Target, Sjogrens syndrome scleroderma autoantigen 1 from unclassified Candidatus Hadarchaeia (possibly a single domain): MQDERIAKMTEMLLGGGKMLSVHCGTCKGPLFEFKGKVICPVCGERTEAAKAEAKPKAAPTEKVEGILSAKLNVLATQLEKETDHVKTLELLDRIKSILEVLEKLKER

Starting nanobody, numbered sequentially along the chain: QVQLVETGGGLVQPGGSLRLSCTASGFTSLIGFTTWYRQAPGKQRELVAVILTYLGATNYTDSVRGRFTISRDNTKNMVYLQMNSLKPEDTAVYYCNVNGGGSWGQGTQVTVSS

In silico complex, binder last:
Amino acid sequence: MQDERIAKMTEMLLGGGKMLSVHCGTCKGPLFEFKGKVICPVCGERTEAAKAEAKPKAAPTEKVEGILSAKLNVLATQLEKETDHVKTLELLDRIKSILEVLEKLKER
Amino acid sequence: QVQLVETGGGLVQPGGSLRLSCTASGFTSLIGFTTWYRQAPGKQRELVAVILTYLGATNYTDSVRGRFTISRDNTKNMVYLQMNSLKPEDTAVYYCNVNGGGSWGQGTQVTVSS
């Protein structure tokens, strides 16, 4: 199902990838820019021609996804450093909530 | 919807090692982290380890830190728990869970004889 694609897109956003307004010609998923490269989370790095056509997307949905991705990165860093069991579970609940929101945005 | 299968449990002597595997069928878009829990008879289920599938960030409960290692094979939908230096107190049924969901597998029994 498309759930695997959504999970890979979520992982790309967590890594600081920026969602672009163009889609992969192979899997039709959105393309991302990461460290100057255009990447399909499913298919891998794209060619220079695809880079030339990619533009940053400014849609309101992408802005929310960017904010949530940055929050996930902060939470991941906190998770690795957390030594208290109760706080670890609390961090996981927050991460779960963000992932659920990201999934709902994709279902639209 | 998601079916979780834990394998790799067994009977082992103190100081021994086991490697548990968690396989998910019916892949879900909510796979952002995988946790291992364990439950000994008469006790509450407790967190053992967690891995964020994205960054590979991990954490462990204090009683297993340094002895257990959680990992994931990015090319296979599998998560592992390498359990070293096993102690009788590690005896429990071990369960994996994805994204804190309500779906649980049958678990795998780990028995450390003393």
């Amino acid at each position: 199902m498309q759930d695997e694609r959504i999970a890979k897109m979520t992982e790309m956003l967590l890594g600081g990838g920026k969602m672009l307004s163009v889609h992969c010609g192979t899997c039709k998923g959105p393309l991302f820019e990461f460290k100057g490269k255009v990447i399909c989370p499913v298919c891998g790095e794209r060619t220079e021609a695809a880079k030339a056509e990619a533009k940053p997307k400014a849609a309101p949905t992408e802005k929310v996804e960017g904010i949530l991705s940055a929050k996930l990165n902060v939470l991941a860093t906190q998770l690795e450093k957390e030594t208290d069991h109760v706080k670890t579970l609390e961090l996981l609940d927050r991460i779960k909530s963000i992932l659920e929101v990201l999934e709902k945005l994709k279902e639209r | 919807q998601v079916q979780l299968v834990e394998t790799g449990g067994g009977l082992v002597q103190p100081g021994g090692s086991l490697r548990l595997s968690c396989t998910a069928s019916g892949f879900t878009s909510l796979i952002g982290f995988t946790t291992w829990y364990r439950q000994a008879p008469g006790k509450q289920r407790e967190l053992v380890a967690v891995i964020l599938t994205y960054l590979g960030a991990t954490n462990y409960t204090d009683s297993v830190r340094g002895r257990f290692t959680i990992s994931r094979d990015n090319t296979k939908n599998m998560v592992y728990l390498q359990m070293n230096s096993l102690k009788p107190e590690d005896t429990a049924v071990y369960y994996c869970n994805v994204n804190g969901g309500g779906s649980w597998g049958q678990g795998t029994q780990v028995t450390v004889s003393s």

The site was largely helical, with a hydrophobic patch formed by target residues A76, L79, L92 and I95 and charged neighbors including E80, D93 and K96. All structures and all gains or losses in binding described here are computational estimates, not measurements.

## Variant 1: S29H/L52W/G101E

The binder's L52, in CDR2, packed against target A76, L79 and I95, while G101 grazed K96 and S29 had no steady contact. Together, the substitutions were predicted to weaken binding. No reliable pose emerged. Tryptophan may have been too bulky for the patch, but its effect was not isolated.

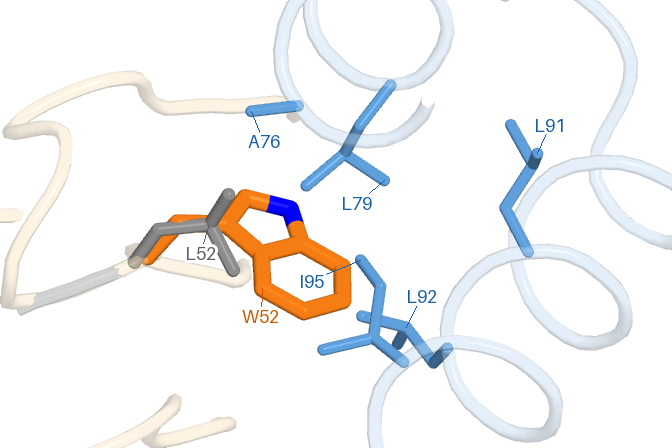
L52W overlaid on the earlier pose near target A76, L79 and I95, with the old side chain gray, the new one orange and target residues blue. Dashes in these pictures mark polar contacts in a single prediction; the text goes by what most predictions agree on, which may be fewer bonds.

## Variant 2: F27Y/S29V/A57F

In CDR2, A57 rested against target E80; F27 and S29 in CDR1 made no consistent contact. Predicted binding was weaker, and the placement was uncertain. A phenyl ring might have crowded the helix, though the CDR1 changes could also have mattered.

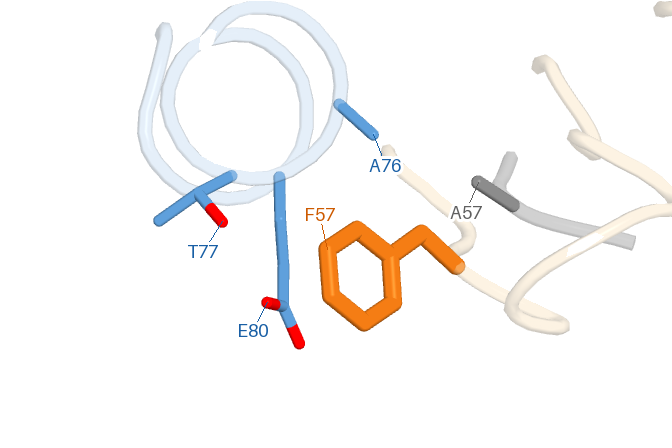
A57F beside target A76, T77 and E80.

## Variant 3: V50F

V50, in CDR2, sat against target L79 and L92. Computed binding went down with phenylalanine. Without a dependable pose, the likeliest inference was that a ring did not fit where the compact valine had.

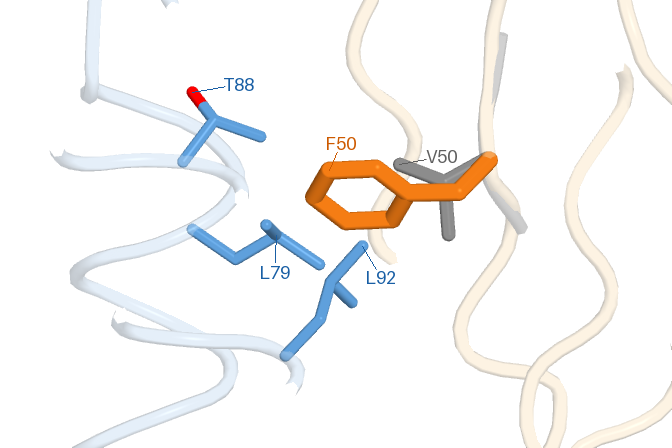
V50F overlaid on the earlier pose near target L79, T88 and L92.

## Variant 4: F33S

The CDR1 residue F33 lay across target L92, I95, K96 and L99. Serine was expected to reduce affinity. The complex could not be modelled confidently, but a small polar residue would probably leave this greasy surface uncovered.

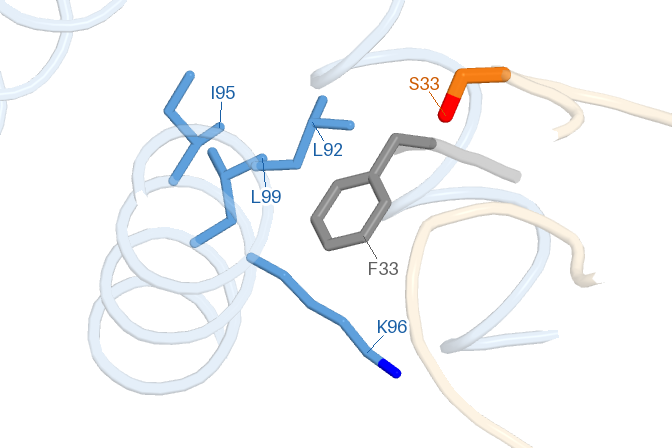
F33S with target L92, I95, K96 and L99.

## Variant 5: G100L

G100, in CDR3, hydrogen-bonded to target K96 through its backbone. Leucine was predicted to strengthen binding. It kept that bond and added packing against L92 and D93, probably extending the hydrophobic interface into space that glycine left empty. This became the baseline.

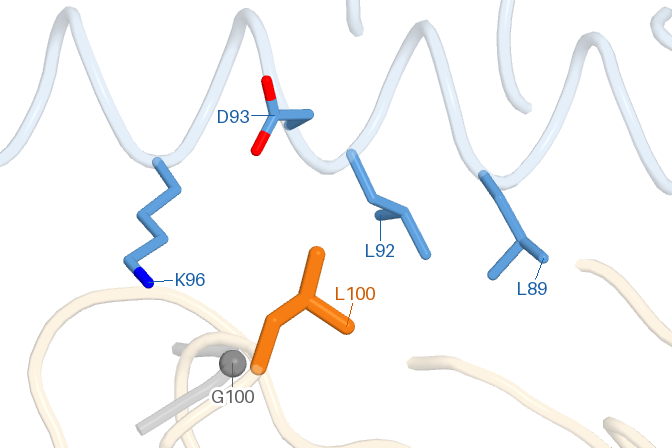
G100L among target L89, L92, D93 and K96.

## Variant 6: L55K/N99D/L100F

In the baseline, CDR2's L55 contacted target L72, N73 and A76, N99 brushed K96, and L100 packed on L92 and D93 while bonding to K96. Predicted binding was weaker for the combination. No trustworthy pose was available to separate the effects of the new charges from that of the larger ring.

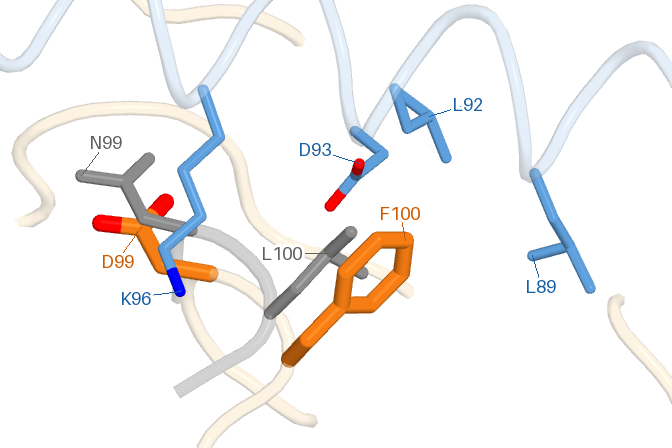
L100F and N99D near target L92, D93 and K96.

## Variant 7: L55N

Here only L55 changed, the leucine lying against target L72, N73 and A76. Computed binding went up. N55 hardly touched A76, and the binder's A57 lost a contact with that residue, but Y54 gained a hydrogen bond to the backbone of target L72. The loop may have settled differently, trading packing for a well-placed bond. The baseline now carried L55N/G100L.

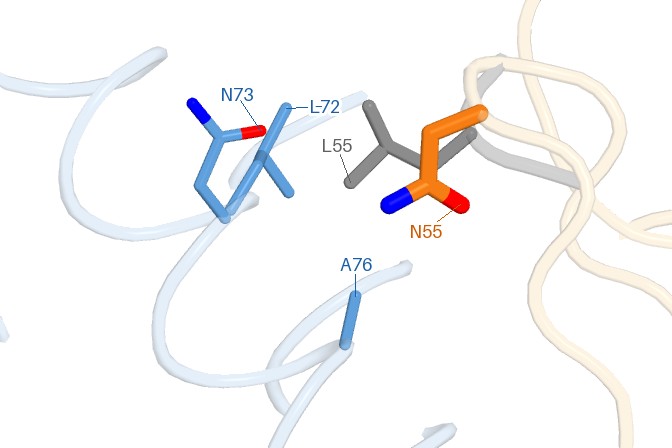
L55N beside target L72, N73 and A76.

## Variant 8: Y54L/A57S/L100K

Y54 packed on target L72 and A76 and bonded to the L72 backbone, A57 touched E80, and L100 met L92, D93 and K96. This set was expected to reduce affinity. K100 kept the leucine's contacts and added a salt bridge to D93, and S57 still touched E80. L54 packed on L72 and N73 but lacked the hydrogen bond. That loss may have outweighed the salt bridge, since exposed ion pairs often contribute little.

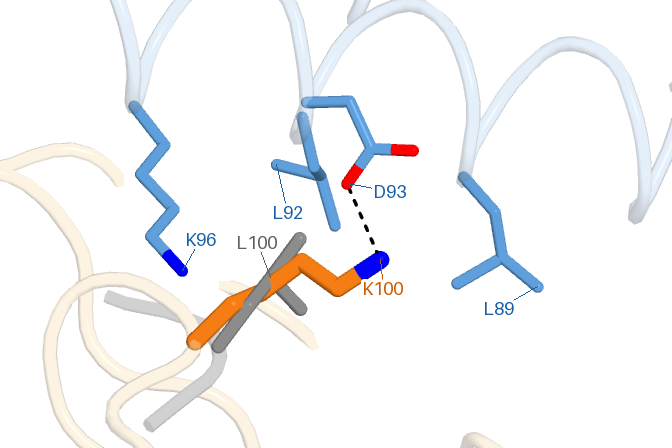
L100K with target L92, D93 and K96.

## Variant 9: N59D

N59, in CDR2, hydrogen-bonded to the backbone of target L79 and E82. With aspartate, predicted binding was much weaker, and no convincing pose remained. Aspartate is similar in size but cannot donate a side-chain hydrogen bond, and its charge would probably be unwelcome near E80 and E82.

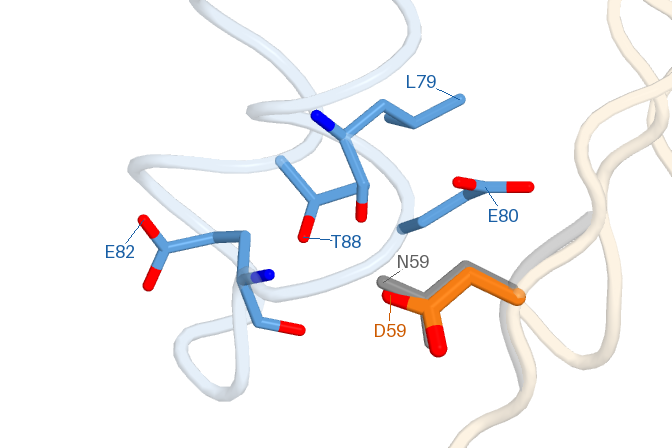
N59D overlaid on the earlier pose near target L79, E80 and E82.

## Variant 10: L30R/T53S/A57V

Neither L30 in CDR1 nor T53 in CDR2 steadily touched the target, while A57 contacted E80. The trio was predicted to strengthen binding. V57 reached A76 as well as E80, R30 made glancing contact with E103, and S53 had no stable partner. Fuller packing or favorable charge could have helped, though no single substitution could be credited. All three joined the baseline.

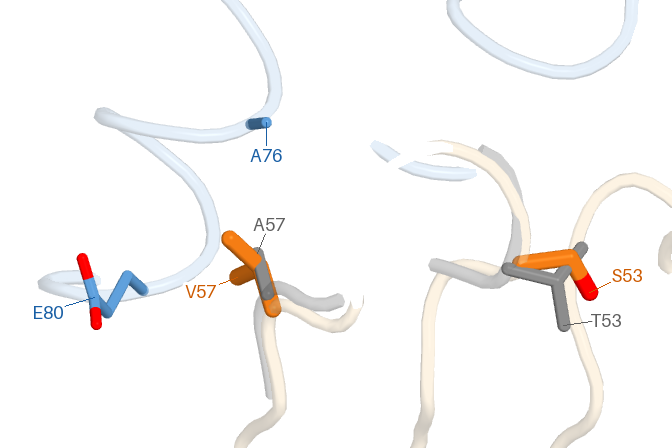
A57V and T53S with target A76 and E80.

## Variant 11: V57M

V57 was nestled against target A76 and E80. Methionine sent computed binding down. It touched the same residues, but the hydrogen bond from binder Y54 moved from the target's L72 backbone to N73. The longer side chain may have nudged the loop out of its preferred position.

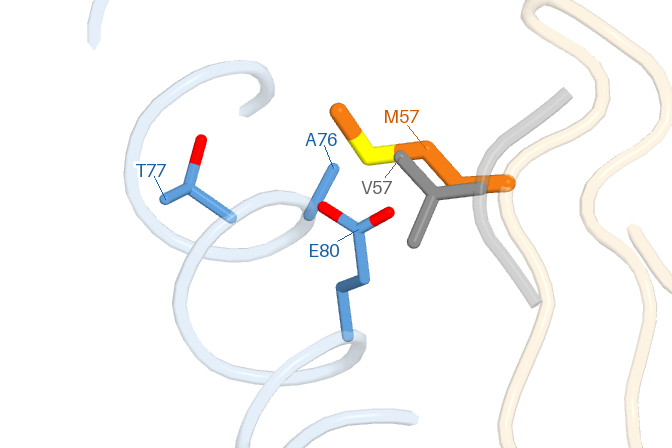
V57M beside target A76, T77 and E80.

## Variant 12: S29T/R30L/L52Y

S29 had no steady partner, R30 skimmed target E103, and L52 packed on A76, L79 and I95. These substitutions were expected to reduce affinity sharply. The pose was unreliable. As in variant 1, an aromatic residue at 52 was a plausible but unproven cause.

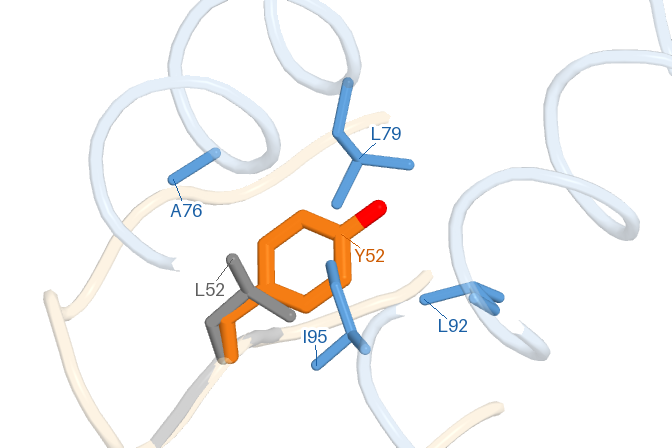
L52Y overlaid on the earlier pose near target A76, L79 and I95.

## Variant 13: N59I

Isoleucine replaced the asparagine that bonded to the target backbone at L79 and E82. Computed binding dropped steeply. I59 packed on L79 but made neither hydrogen bond. Together with N59D, this suggested that the position needed the amide's hydrogen bonding, which neither a negative charge nor hydrophobic contact could replace.

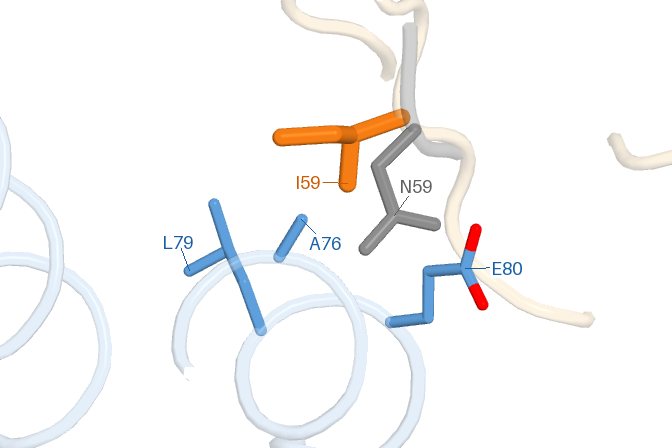
N59I near target L79 and E80, with the old binder overlaid on the new pose.

## Variant 14: F33M/L52G/L100E

All three original residues packed on the target: F33 on L92, I95 and K96, L52 on A76, L79 and I95, and L100 on L92 and D93. Predicted binding was far weaker, with no credible pose. The set stripped away hydrophobic bulk and probably put a negative charge near D93; either could have contributed.

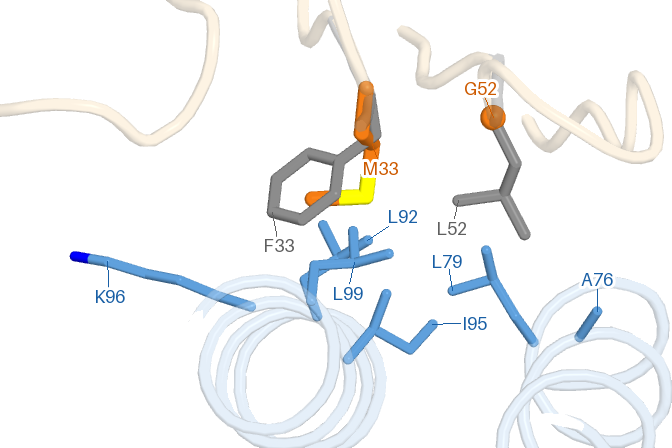
F33M and L52G overlaid on the earlier pose near target L79, L92 and I95.

## Variant 15: F33R

F33 covered target L92, I95 and K96. Arginine was predicted to weaken binding greatly. Its placement was uncertain, but a positive charge would suit neither the hydrophobic residues nor K96. As with F33S, losing the nonpolar ring seemed costly.

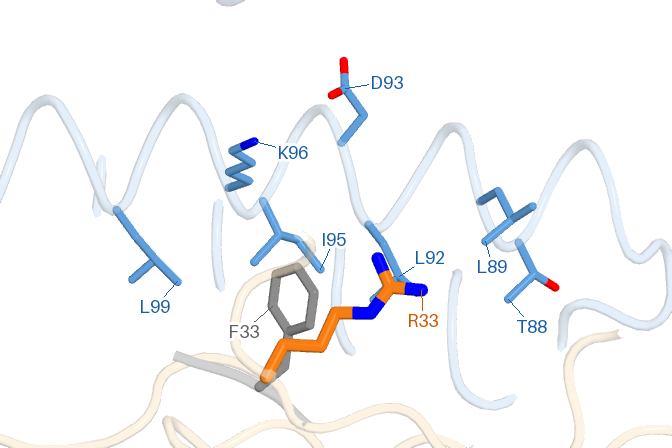
F33R overlaid on the earlier pose near target L92, I95 and K96.

## Variant 16: L52M/Y54N/V57E

Within CDR2, L52 contacted target A76, L79 and I95, Y54 bonded to L72 and packed on L72 and A76, and V57 met A76 and E80. Computed binding fell a long way. No clear pose was found. Reshaping the packing, removing the tyrosine and placing glutamate near E80 were all possible causes.

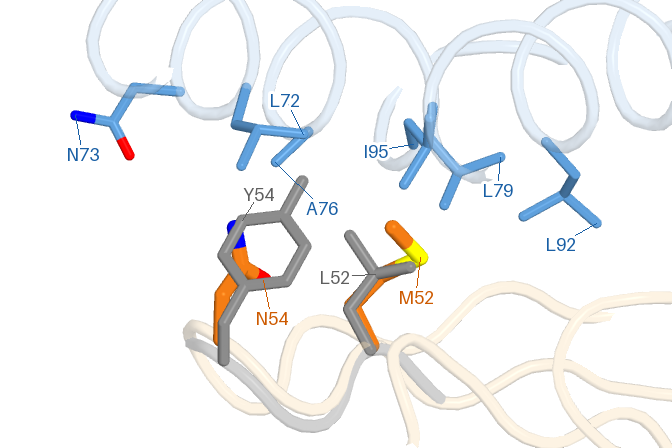
L52M and Y54N overlaid on the earlier pose near target L72, A76 and L79.

## Variant 17: L52M

This time only L52 changed, at its place against target A76, L79 and I95. Predicted binding was much weaker. M52 retained L79 and I95 but lost A76, and binder Y54 lost both its bond to and packing on L72. Leucine's branched shape apparently helped seat the whole loop. This substitution alone could have accounted for the result of variant 16.

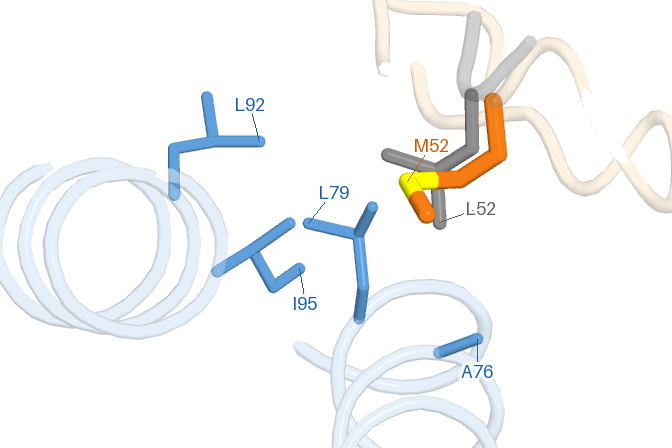
L52M among target A76, L79, L92 and I95.

## The final design

The best design was variant 10, carrying L30R/T53S/L55N/A57V/G100L. Its interface was confidently modelled, and its predicted binding was far stronger than that of the starting nanobody.

Final sequence: QVQLVETGGGLVQPGGSLRLSCTASGFTSRIGFTTWYRQAPGKQRELVAVILSYNGVTNYTDSVRGRFTISRDNTKNMVYLQMNSLKPEDTAVYYCNVNLGGSWGQGTQVTVSS

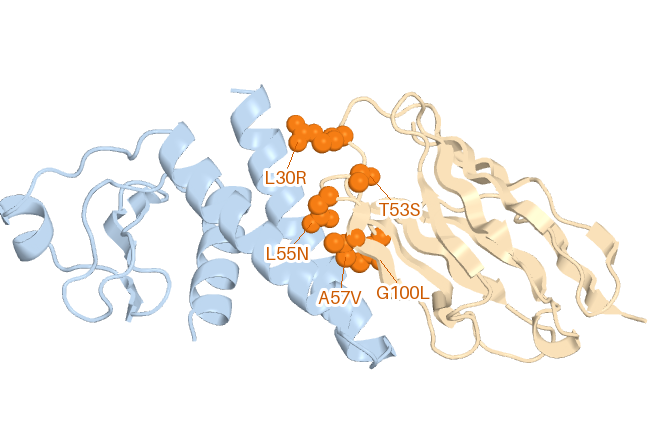
The final complex, with the target pale blue, the binder pale orange and side chains that differ from the start as orange spheres.

## What this target wants

The predictions favored closely fitted hydrophobic side chains over the target's A76, L79, L92 and I95: the ring of binder F33, compact V50 and branched L52, with L100 extending coverage toward D93. Framework residue L47 also packed on target H85 and T88, although it was never varied.

Around that patch, the models favored hydrogen bonds to the target backbone, from binder N59 to L79 and E82 and from Y54 to L72. Asparagine was preferred to leucine at 55, and valine to methionine at 57.

The predictions argued against polar or charged residues at 33, a ring at 50, and giving up the amide at 59. Every variant that replaced L52 had weaker predicted binding, even with a substitution as conservative as methionine.